Student: The target is a DUF5615 family PIN-like protein from Planctomycetota: MGMTLRYLLDENQRGVLWHVIQRHNARGIDPIDAVRVGDVPELPLGSDDATILRWAEREERILVTFDRSSMSQHLVEHQAAGNHCPGIFLVLSDSKPVNVVTFLVLAAYASESSEWRDWIKYVD

The starting binder is an antibody Fv: VH: EVQLLESGGGLEQPGGSLRLSCVVSGFIDDIFEMNWVRQAPGKGLEWVAIITLVLDYTYHADSVKGRFTISRDDSKNTLFLQMNNLRAEDTAVYYCTTETLSEDYLDPGFWGQGTLVTVSS VL: DIVMTQSPLSLPVSPGEPASISCRSTQSLQSDDNINLDWYLQKPGQSPQLLIYLASIRTSGVPDRFSGSGSGTYFTLKISRVEAEDFGVYYCVQEMRIEGTFGQGTKLEIK

Predicted complex (target, then binder):
């Protein structure tokens, strides 16, 4: 088992999902490394998708988002420019936050980062 | 809103066992932790055990560790407390509680009505 | 373990008077943007009811005469004018660690 996965939550994930992650991490067992757009100096609120993808690639963080409509196109453009994505976890709008965090924990501790490279995984 | 209904309390002898149940109903999608909390007659509230819905991690108070086991059956939305090797100091009303998170935190911390456990010879 | 200490343990008050209850923790309850401190009221013969969460946010239906404040390790619940339905035992509880711990309770009682 390699290093645990690291996450970047887009600005639309600043509410309930973030709070569940924080409560999980506070429990002290199997914490996950997550940061938010808006809390990272290089990614203020309102950062565009291209900037987010470049930053996520550089920092080796999987992007967690539910903005499906534009993200697939921006990923294609990112790849066409010769870049790569550590992965995108696309949270469905009807997902229960507990189930999403369960997936994030399991993926972080039970999968390899190479499984997600240039991949979009739908999480429900 | 979430509704909680405890059952399984009663009179037991020291060294005996009881199994408490808590059936959870209503809008349960935002629940992420469930607890047992007890209150001895005339005393304050004491946390007993918690189970997380993220991977079912369990934790127990030192006063009950090794004797009580929290668990749940997700298919029936039911929380359990298996109470073994009961002692007189376990006499209390046992409450089932939930932790919920919503976008606006309107109704965190739902509680049931409690079930009485009495441990005496 | 985080120890929660309430003061006073008994608070006699006449209806119409203000009341103030304090709660102190042995560790900071600040987590990111949240203050992990709740206040409960338990009326005689009833289950505890949540009044205030995140130190200062009133639960739906709680009158504005109740206010919570504080940060770090020191917190206060205030009632601007005590009403008949406000008598009972008030508890603070920390939500910072998994072993949620309660203060000893403050009995608000008629003077």
């Amino acid at each position: 088992m390699g290093m645990t996965l690291r996450y970047l939550l887009d600005e639309n994930q600043r509410g309930v999902l973030w709070h569940v992650i924080q409560r999980h991490n506070a429990r002290g067992i199997d914490p996950i490394d997550a940061v938010r757009v808006g809390d990272v100096p290089e990614l203020p609120l309102g950062s565009d998708d291209a900037t987010i993808l470049r930053w996520a690639e550089r920092e080796e963080r999987i992007l967690v988002t539910f903005d499906r409509s534009s993200m697939s196109q921006h990923l294609v453009e990112h790849q066409a420019a010769g870049n790569h994505c550590p992965g995108i976890f696309l949270v469905l709008s009807d997902s229960k936050p507990v189930n999403v965090v369960t997936f994030l924990v399991l993926a972080a501790y039970a999968s390899e980062s190479s499984e997600w490279r240039d991949w979009i995984k739908y999480v429900d | 809103e979430v509704q909680l209904l405890e059952s399984g309390g009663g009179l037991e002898q020291p060294g005996g066992s009881l199994r408490l149940s808590c059936v959870v109903s209503g809008f349960i999608d935002d629940i992420f932790e469930m607890n047992w909390v007890r209150q001895a007659p005339g005393k304050g509230l004491e946390w007993v055990a918690i189970i997380t819905l993220v991977l079912d991690y369990t934790y127990h108070a030192d006063s009950v560790k090794g004797r009580f086991t929290i668990s749940r059956d997700d298919s029936k939305n039911t929380l359990f407390l298996q109470m073994n090797n009961l002692r007189a100091e376990d006499t209390a009303v046992y409450y089932c509680t939930t932790e919920t998170l919503s976008e606006d935190y309107l109704d965190p911390g739902f509680w049931g009505q409690g079930t009485l456990v009495t441990v005496s010879s | 373990d985080i120890v929660m200490t309430q003061s006073p343990l008994s608070l006699p008050v006449s209806p119409g008077e203000p009341a103030s209850i304090s709660c102190r923790s042995t560790q900071s309850l600040q987590s990111d943007d949240n203050i992990n401190l709740d206040w409960y009221l338990q009326k005689p013969g009833q289950s505890p009811q949540l009044l205030i969460y995140l130190a200062s946010i009133r639960t739906s239906g709680v009158p504005d005469r109740f206010s919570g404040s504080g940060s770090g390790t020191y917190f206060t619940l205030k009632i601007s004018r005590v009403e008949a339905e406000d008598f009972g035992v008030y508890y603070c509880v920390q939500e910072m660690r998994i072993e949620g711990t309660f203060g000893q309770g403050t009995k608000l009682e008629i003077k």

Where does it sit?

Tutor: On a mostly helical surface. Heavy L53, V54 and L55 cover a hydrophobic stretch from target V98 to L106, while heavy E33 forms salt bridges with target R23 and R27. All structures and outcomes here are computed predictions, not measurements. Numbering runs sequentially along each chain, and residues not marked heavy or light are the target's.

Student: The first step changes heavy D to E at position 29, L to G at 55, L to V at 101 and Y to Q at 105. Will this variant bind worse?

Tutor: Yes, it is predicted to. Heavy G55 has no side chain to cover T102, V105 and L106, heavy E29 loses the K96 salt bridge, and heavy Q105 only grazes H19. These losses probably outweigh heavy V101 reaching V16.

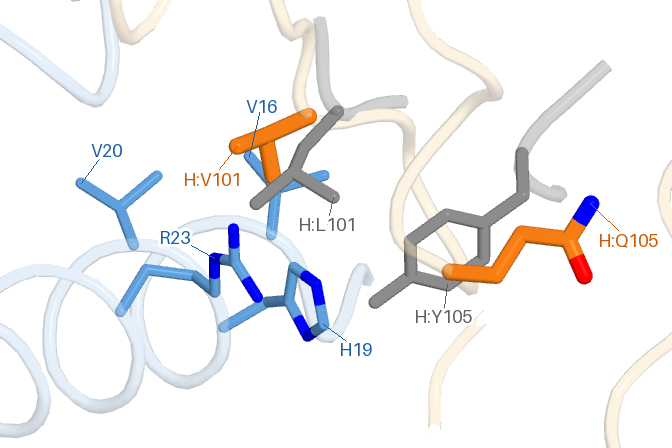
Heavy L to V at 101 and Y to Q at 105 near V16, H19, V20 and R23, with old side chains gray, new ones orange and target residues blue. Here and below, any dashes link polar atoms that lie close in one sampled model; only those that persist from model to model count as bonds in the text.

Student: How would you describe the impact of heavy Y to D at position 57 with light I to Y at 98?

Tutor: Negative, most likely. Light 98 still rests on R27, but heavy 57 gives up its packing on I29 and its hydrogen bond to D30. Aspartate is presumably a poor neighbor for that acid.

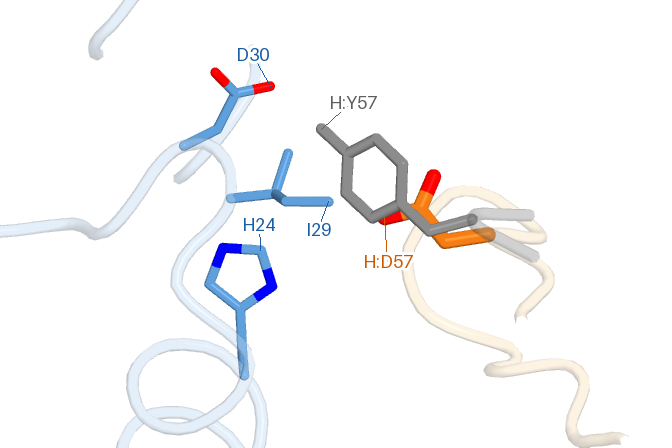
Heavy Y to D at 57 near H24, I29 and D30.

Student: Do heavy Y to F at position 59 and S to R at 102 leave affinity intact?

Tutor: Yes, predicted affinity holds, and the parent stays. Heavy F59 still lies against I29, so the hydroxyl seems dispensable. Heavy R102 finds no lasting partner, but the serine only brushed V16.

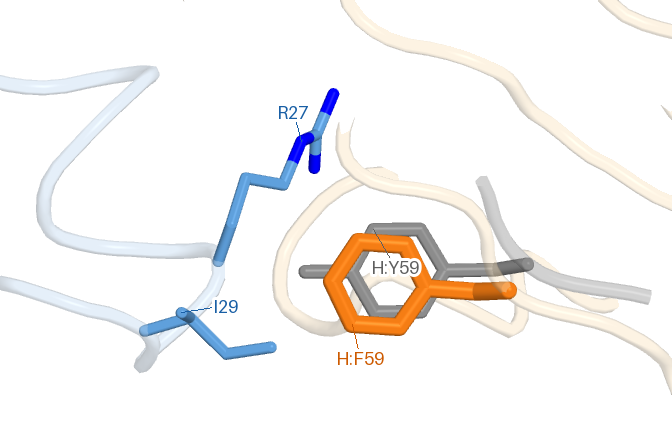
Heavy Y to F at 59 near R27 and I29.

Student: Will heavy L to V at position 53 with Y to W at 57 bind worse?

Tutor: Yes, far worse in the prediction. Contacts with V98 and I29 survive, but heavy 57 again loses its hydrogen bond to D30. That may contribute, though it hardly explains so large a drop.

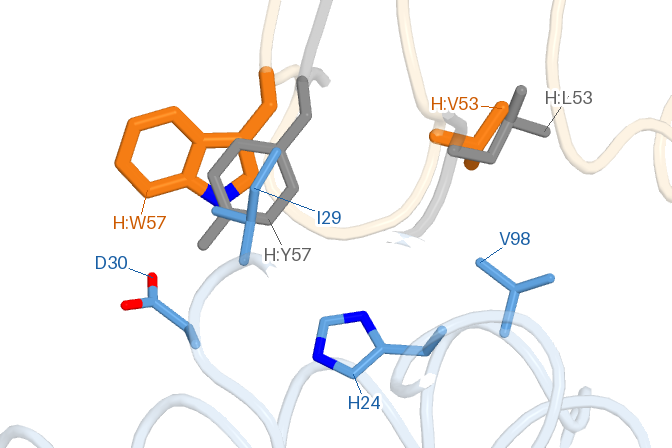
Heavy Y to W at 57 and L to V at 53 near H24, I29, D30 and V98.

Student: What is the impact of light N to W at position 36 with R to G at 97?

Tutor: Positive, most likely, and this becomes the parent. Light 36, previously without a steady contact, now spreads a broad ring over Q22, R23 and A26. Light 97 goes from grazing R27 to backbone hydrogen bonds with A26 and R27, perhaps because glycine lets the loop approach. Either substitution could be responsible.

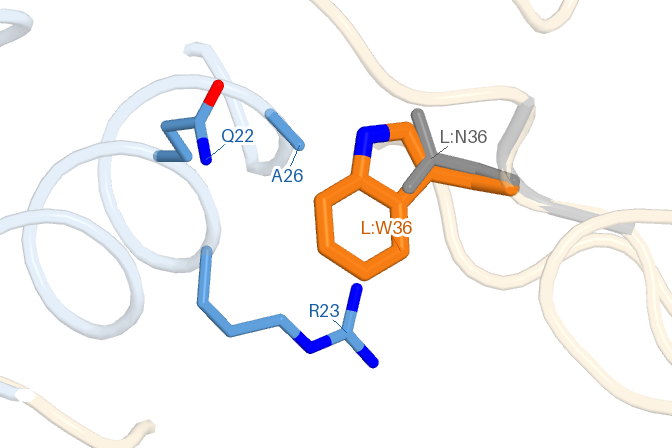
Light N to W at 36 near Q22, R23 and A26, with the old binder laid onto the new pose.

Student: Does affinity survive heavy Y to F at position 59 and L to F at 106, plus light D to V at 32 and D to E at 33?

Tutor: Yes, it is computed to be about equal, so the parent stays. Light E33 gains W18 and a salt bridge to R36, but nears the like charge of D39. Heavy 106 leaves H19, and light N34 loses its bond to Q22. Gains and losses may cancel.

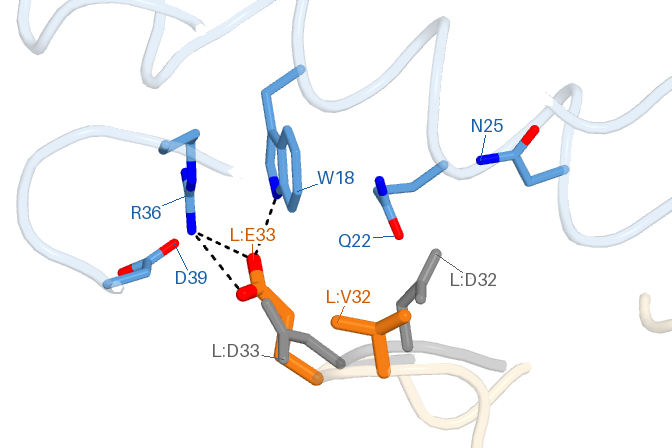
Light D to E at 33 and D to V at 32 near W18, Q22, N25, R36 and D39.

Student: Is heavy F to Y at position 32 with light G to T at 100 going to bind worse?

Tutor: No, better by prediction, and both carry forward. The heavy 32 ring moves from V20 to R23. Light T100 hydrogen bonds to R27, which glycine did not reach, although light E95 loses its backbone bond there. Threonine's hydroxyl suits an arginine, but neither substitution is isolated.

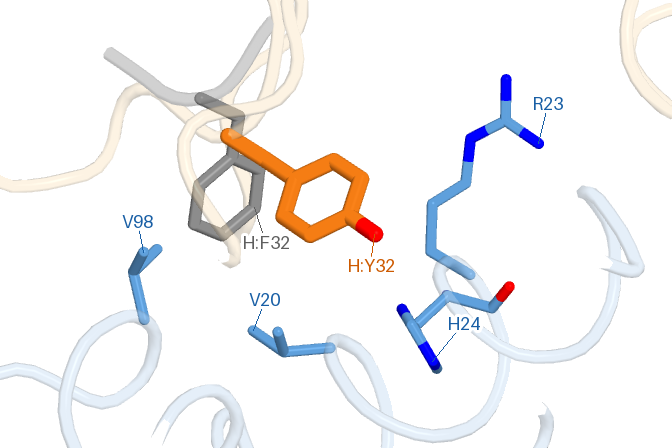
Heavy F to Y at 32 near V20, R23, H24 and V98.

Student: How would you rate heavy I to L at position 31 and S to D at 102, with light S to F at 31 and G to N at 97?

Tutor: Strongly negative, most likely. Light F31 adds contact with N25, but light 97 trades its backbone bond with A26 for one to R27. Heavy D102 drifts off the target, and the salt bridge from heavy D29 to K96 breaks. The blame may be shared.

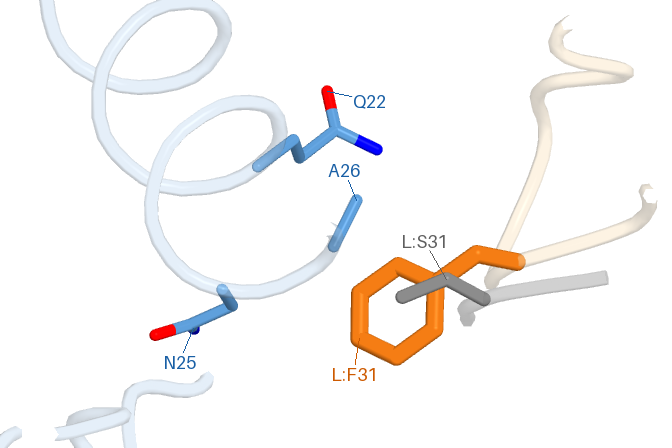
Light S to F at 31 near Q22, N25 and A26.

Student: Do light E to V at position 95 and I to P at 98 leave affinity intact?

Tutor: Yes, modelled affinity is about level, and the parent stays. Light 95 swaps salt bridges with R23 and R27 for packing on R23. Light P98 loses I29 and a backbone bond to R27. Those contacts apparently matter little, or are compensated.

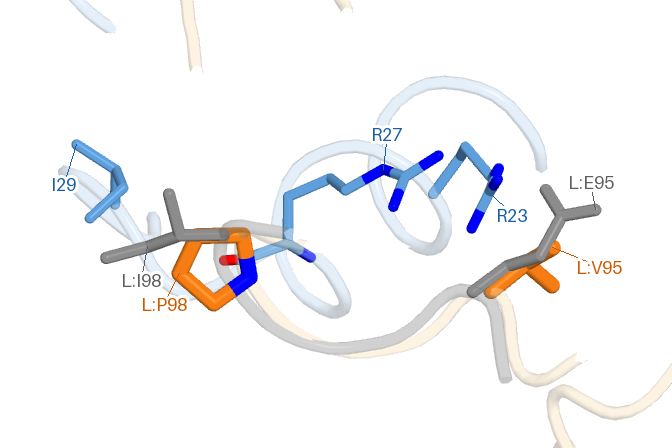
Light E to V at 95 and I to P at 98 near R23, R27 and I29.

Student: Will heavy D to N at position 30 with light S to F at 31 bind worse?

Tutor: No, about equally in the prediction, and neither is kept. Heavy N30 picks up V16, and light F31 again adds N25. This suggests that phenylalanine alone does not explain the earlier large drop.

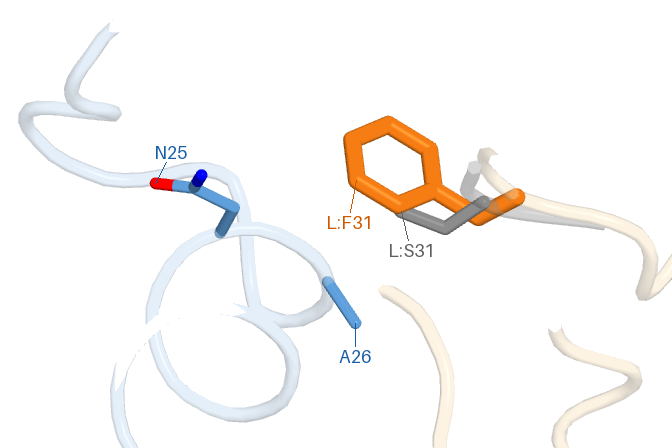
Light S to F at 31 near N25 and A26.

Student: What is the effect of light S to R at position 31, D to Q at 32, N to D at 34 and G to E at 97?

Tutor: Negative, most likely. Light R31 stays against A26, but light D34 loses the hydrogen bond to Q22, and replacing the glycine again coincides with losing the backbone bond to A26.

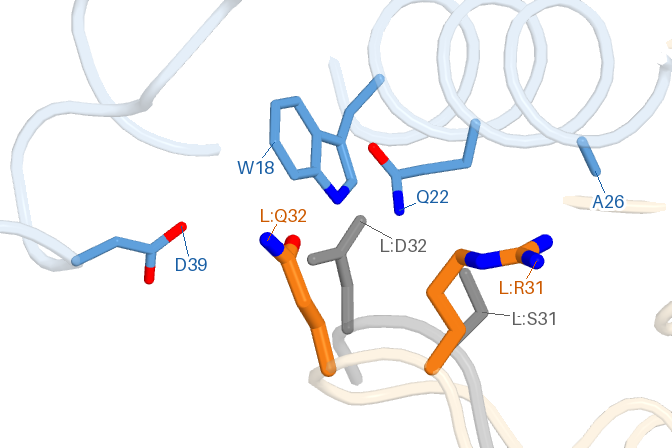
Light S to R at 31 and D to Q at 32 near W18, Q22, A26 and D39, with the old binder laid onto the new pose.

Student: Does affinity hold with heavy L to T at position 53 and light G to V at 97?

Tutor: No, predicted affinity drops. The smaller, polar heavy T53 only skims V98, and light V97 loses the A26 bond. Asparagine, glutamate and valine at light 97 all accompany declines, suggesting that this loop needs glycine's flexibility, though none comes alone.

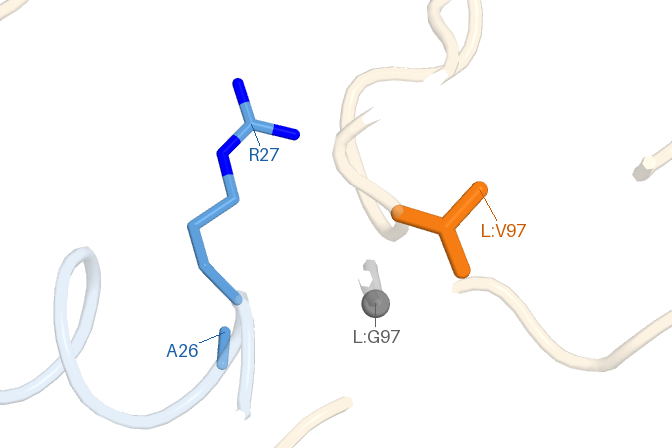
Light G to V at 97 near A26 and R27.

Student: Take heavy Y to T at position 32, E to Y at 33 and L to P at 106, with light E to K at 95. Will that bind worse?

Tutor: No, it is predicted to bind better and becomes the parent. Both glutamates give up their salt bridges to R23 and R27, and the pose shifts. Heavy Y33 lies across R27, I29 and D30, hydrogen bonding to D30, while light K95 rests on R27 with a backbone bond. Heavy T32 and P106 make only glancing contact. Elsewhere, heavy D30 takes over the K96 salt bridge, and heavy V54 reaches V105 and L106. The gain may belong to the whole rearrangement.

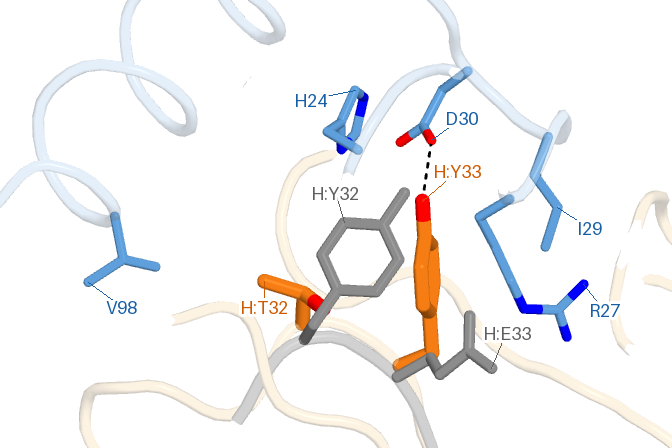
Heavy E to Y at 33 and Y to T at 32 near H24, R27, I29, D30 and V98, with the old binder laid onto the new pose.

Student: How would you describe heavy D to N at position 104 and Y to F at 105, with light D to T at 32 and T to N at 100?

Tutor: Strongly negative, most likely. Heavy 104 loses its backbone bond to R23, and heavy 105 loosens from that arginine. Light N100 still bonds to R27, but light K95 lets go. Modest substitutions seem to loosen the hold on both arginines.

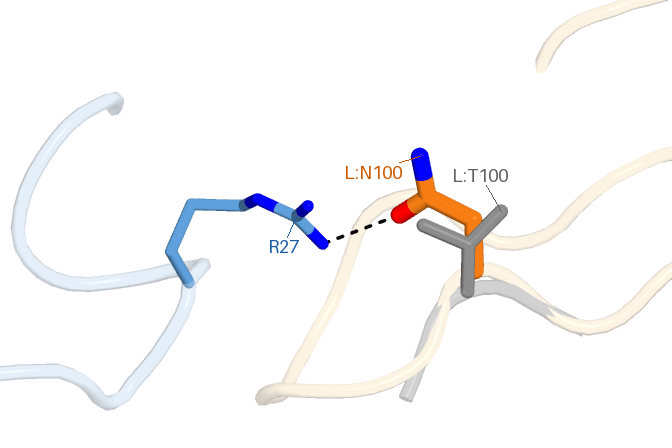
Light T to N at 100 near R27, with the old binder laid onto the new pose.

Student: Do heavy T to Y at position 32 and light S to F at 31 leave affinity intact?

Tutor: No, expected affinity drops. The rings gain packing on H24, V98 and A26, but heavy Y33 loses target D30 and heavy D104 loses its bond to R23. Tyrosine at heavy 32, part of an earlier gain, may not suit the shifted pose.

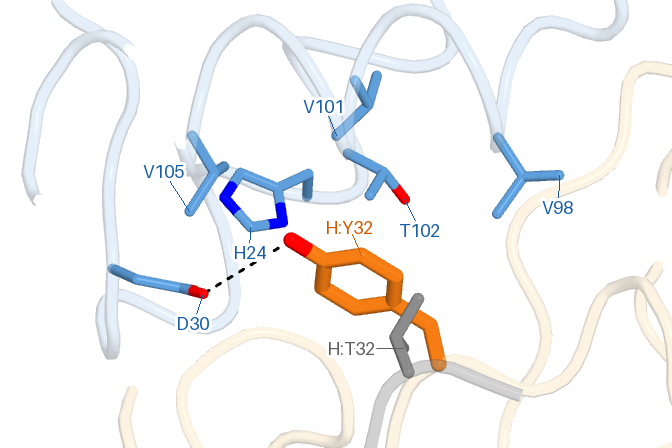
Heavy T to Y at 32 near H24, D30, V98, V101, T102 and V105.

Student: Which design is best overall?

Tutor: The current parent, carrying heavy T32, Y33 and P106 and light W36, K95, G97 and T100. It has a confidently modelled interface and is predicted to bind far better than the start: VH: EVQLLESGGGLEQPGGSLRLSCVVSGFIDDITYMNWVRQAPGKGLEWVAIITLVLDYTYHADSVKGRFTISRDDSKNTLFLQMNNLRAEDTAVYYCTTETLSEDYPDPGFWGQGTLVTVSS VL: DIVMTQSPLSLPVSPGEPASISCRSTQSLQSDDNIWLDWYLQKPGQSPQLLIYLASIRTSGVPDRFSGSGSGTYFTLKISRVEAEDFGVYYCVQKMGIETTFGQGTKLEIK

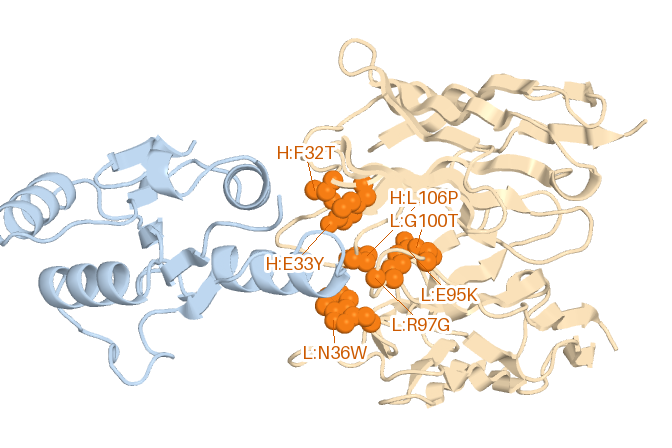
The final complex, with the target pale blue, the binder pale orange and side chains that differ from the start as orange spheres.

Student: What does this target want from a binder?

Tutor: The predictions favor surrounding R23 and R27 with packing and hydrogen bonds: aromatic rings at heavy 33, heavy 105 and light 36, glycine at light 97, threonine at light 100, and backbone bonds involving heavy D104 and light K95. They favor aliphatic side chains at heavy 54, 55 and 101 against the hydrophobic helical surface, and a tyrosine hydroxyl for target D30. Acids at heavy 30 and 99 pair with K96 and R27, though other salt bridges appear replaceable.

They argue against stripping heavy 55, enlarging light 97, or restoring tyrosine at heavy 32 in the final pose. Since every step combines substitutions, each preference remains an inference.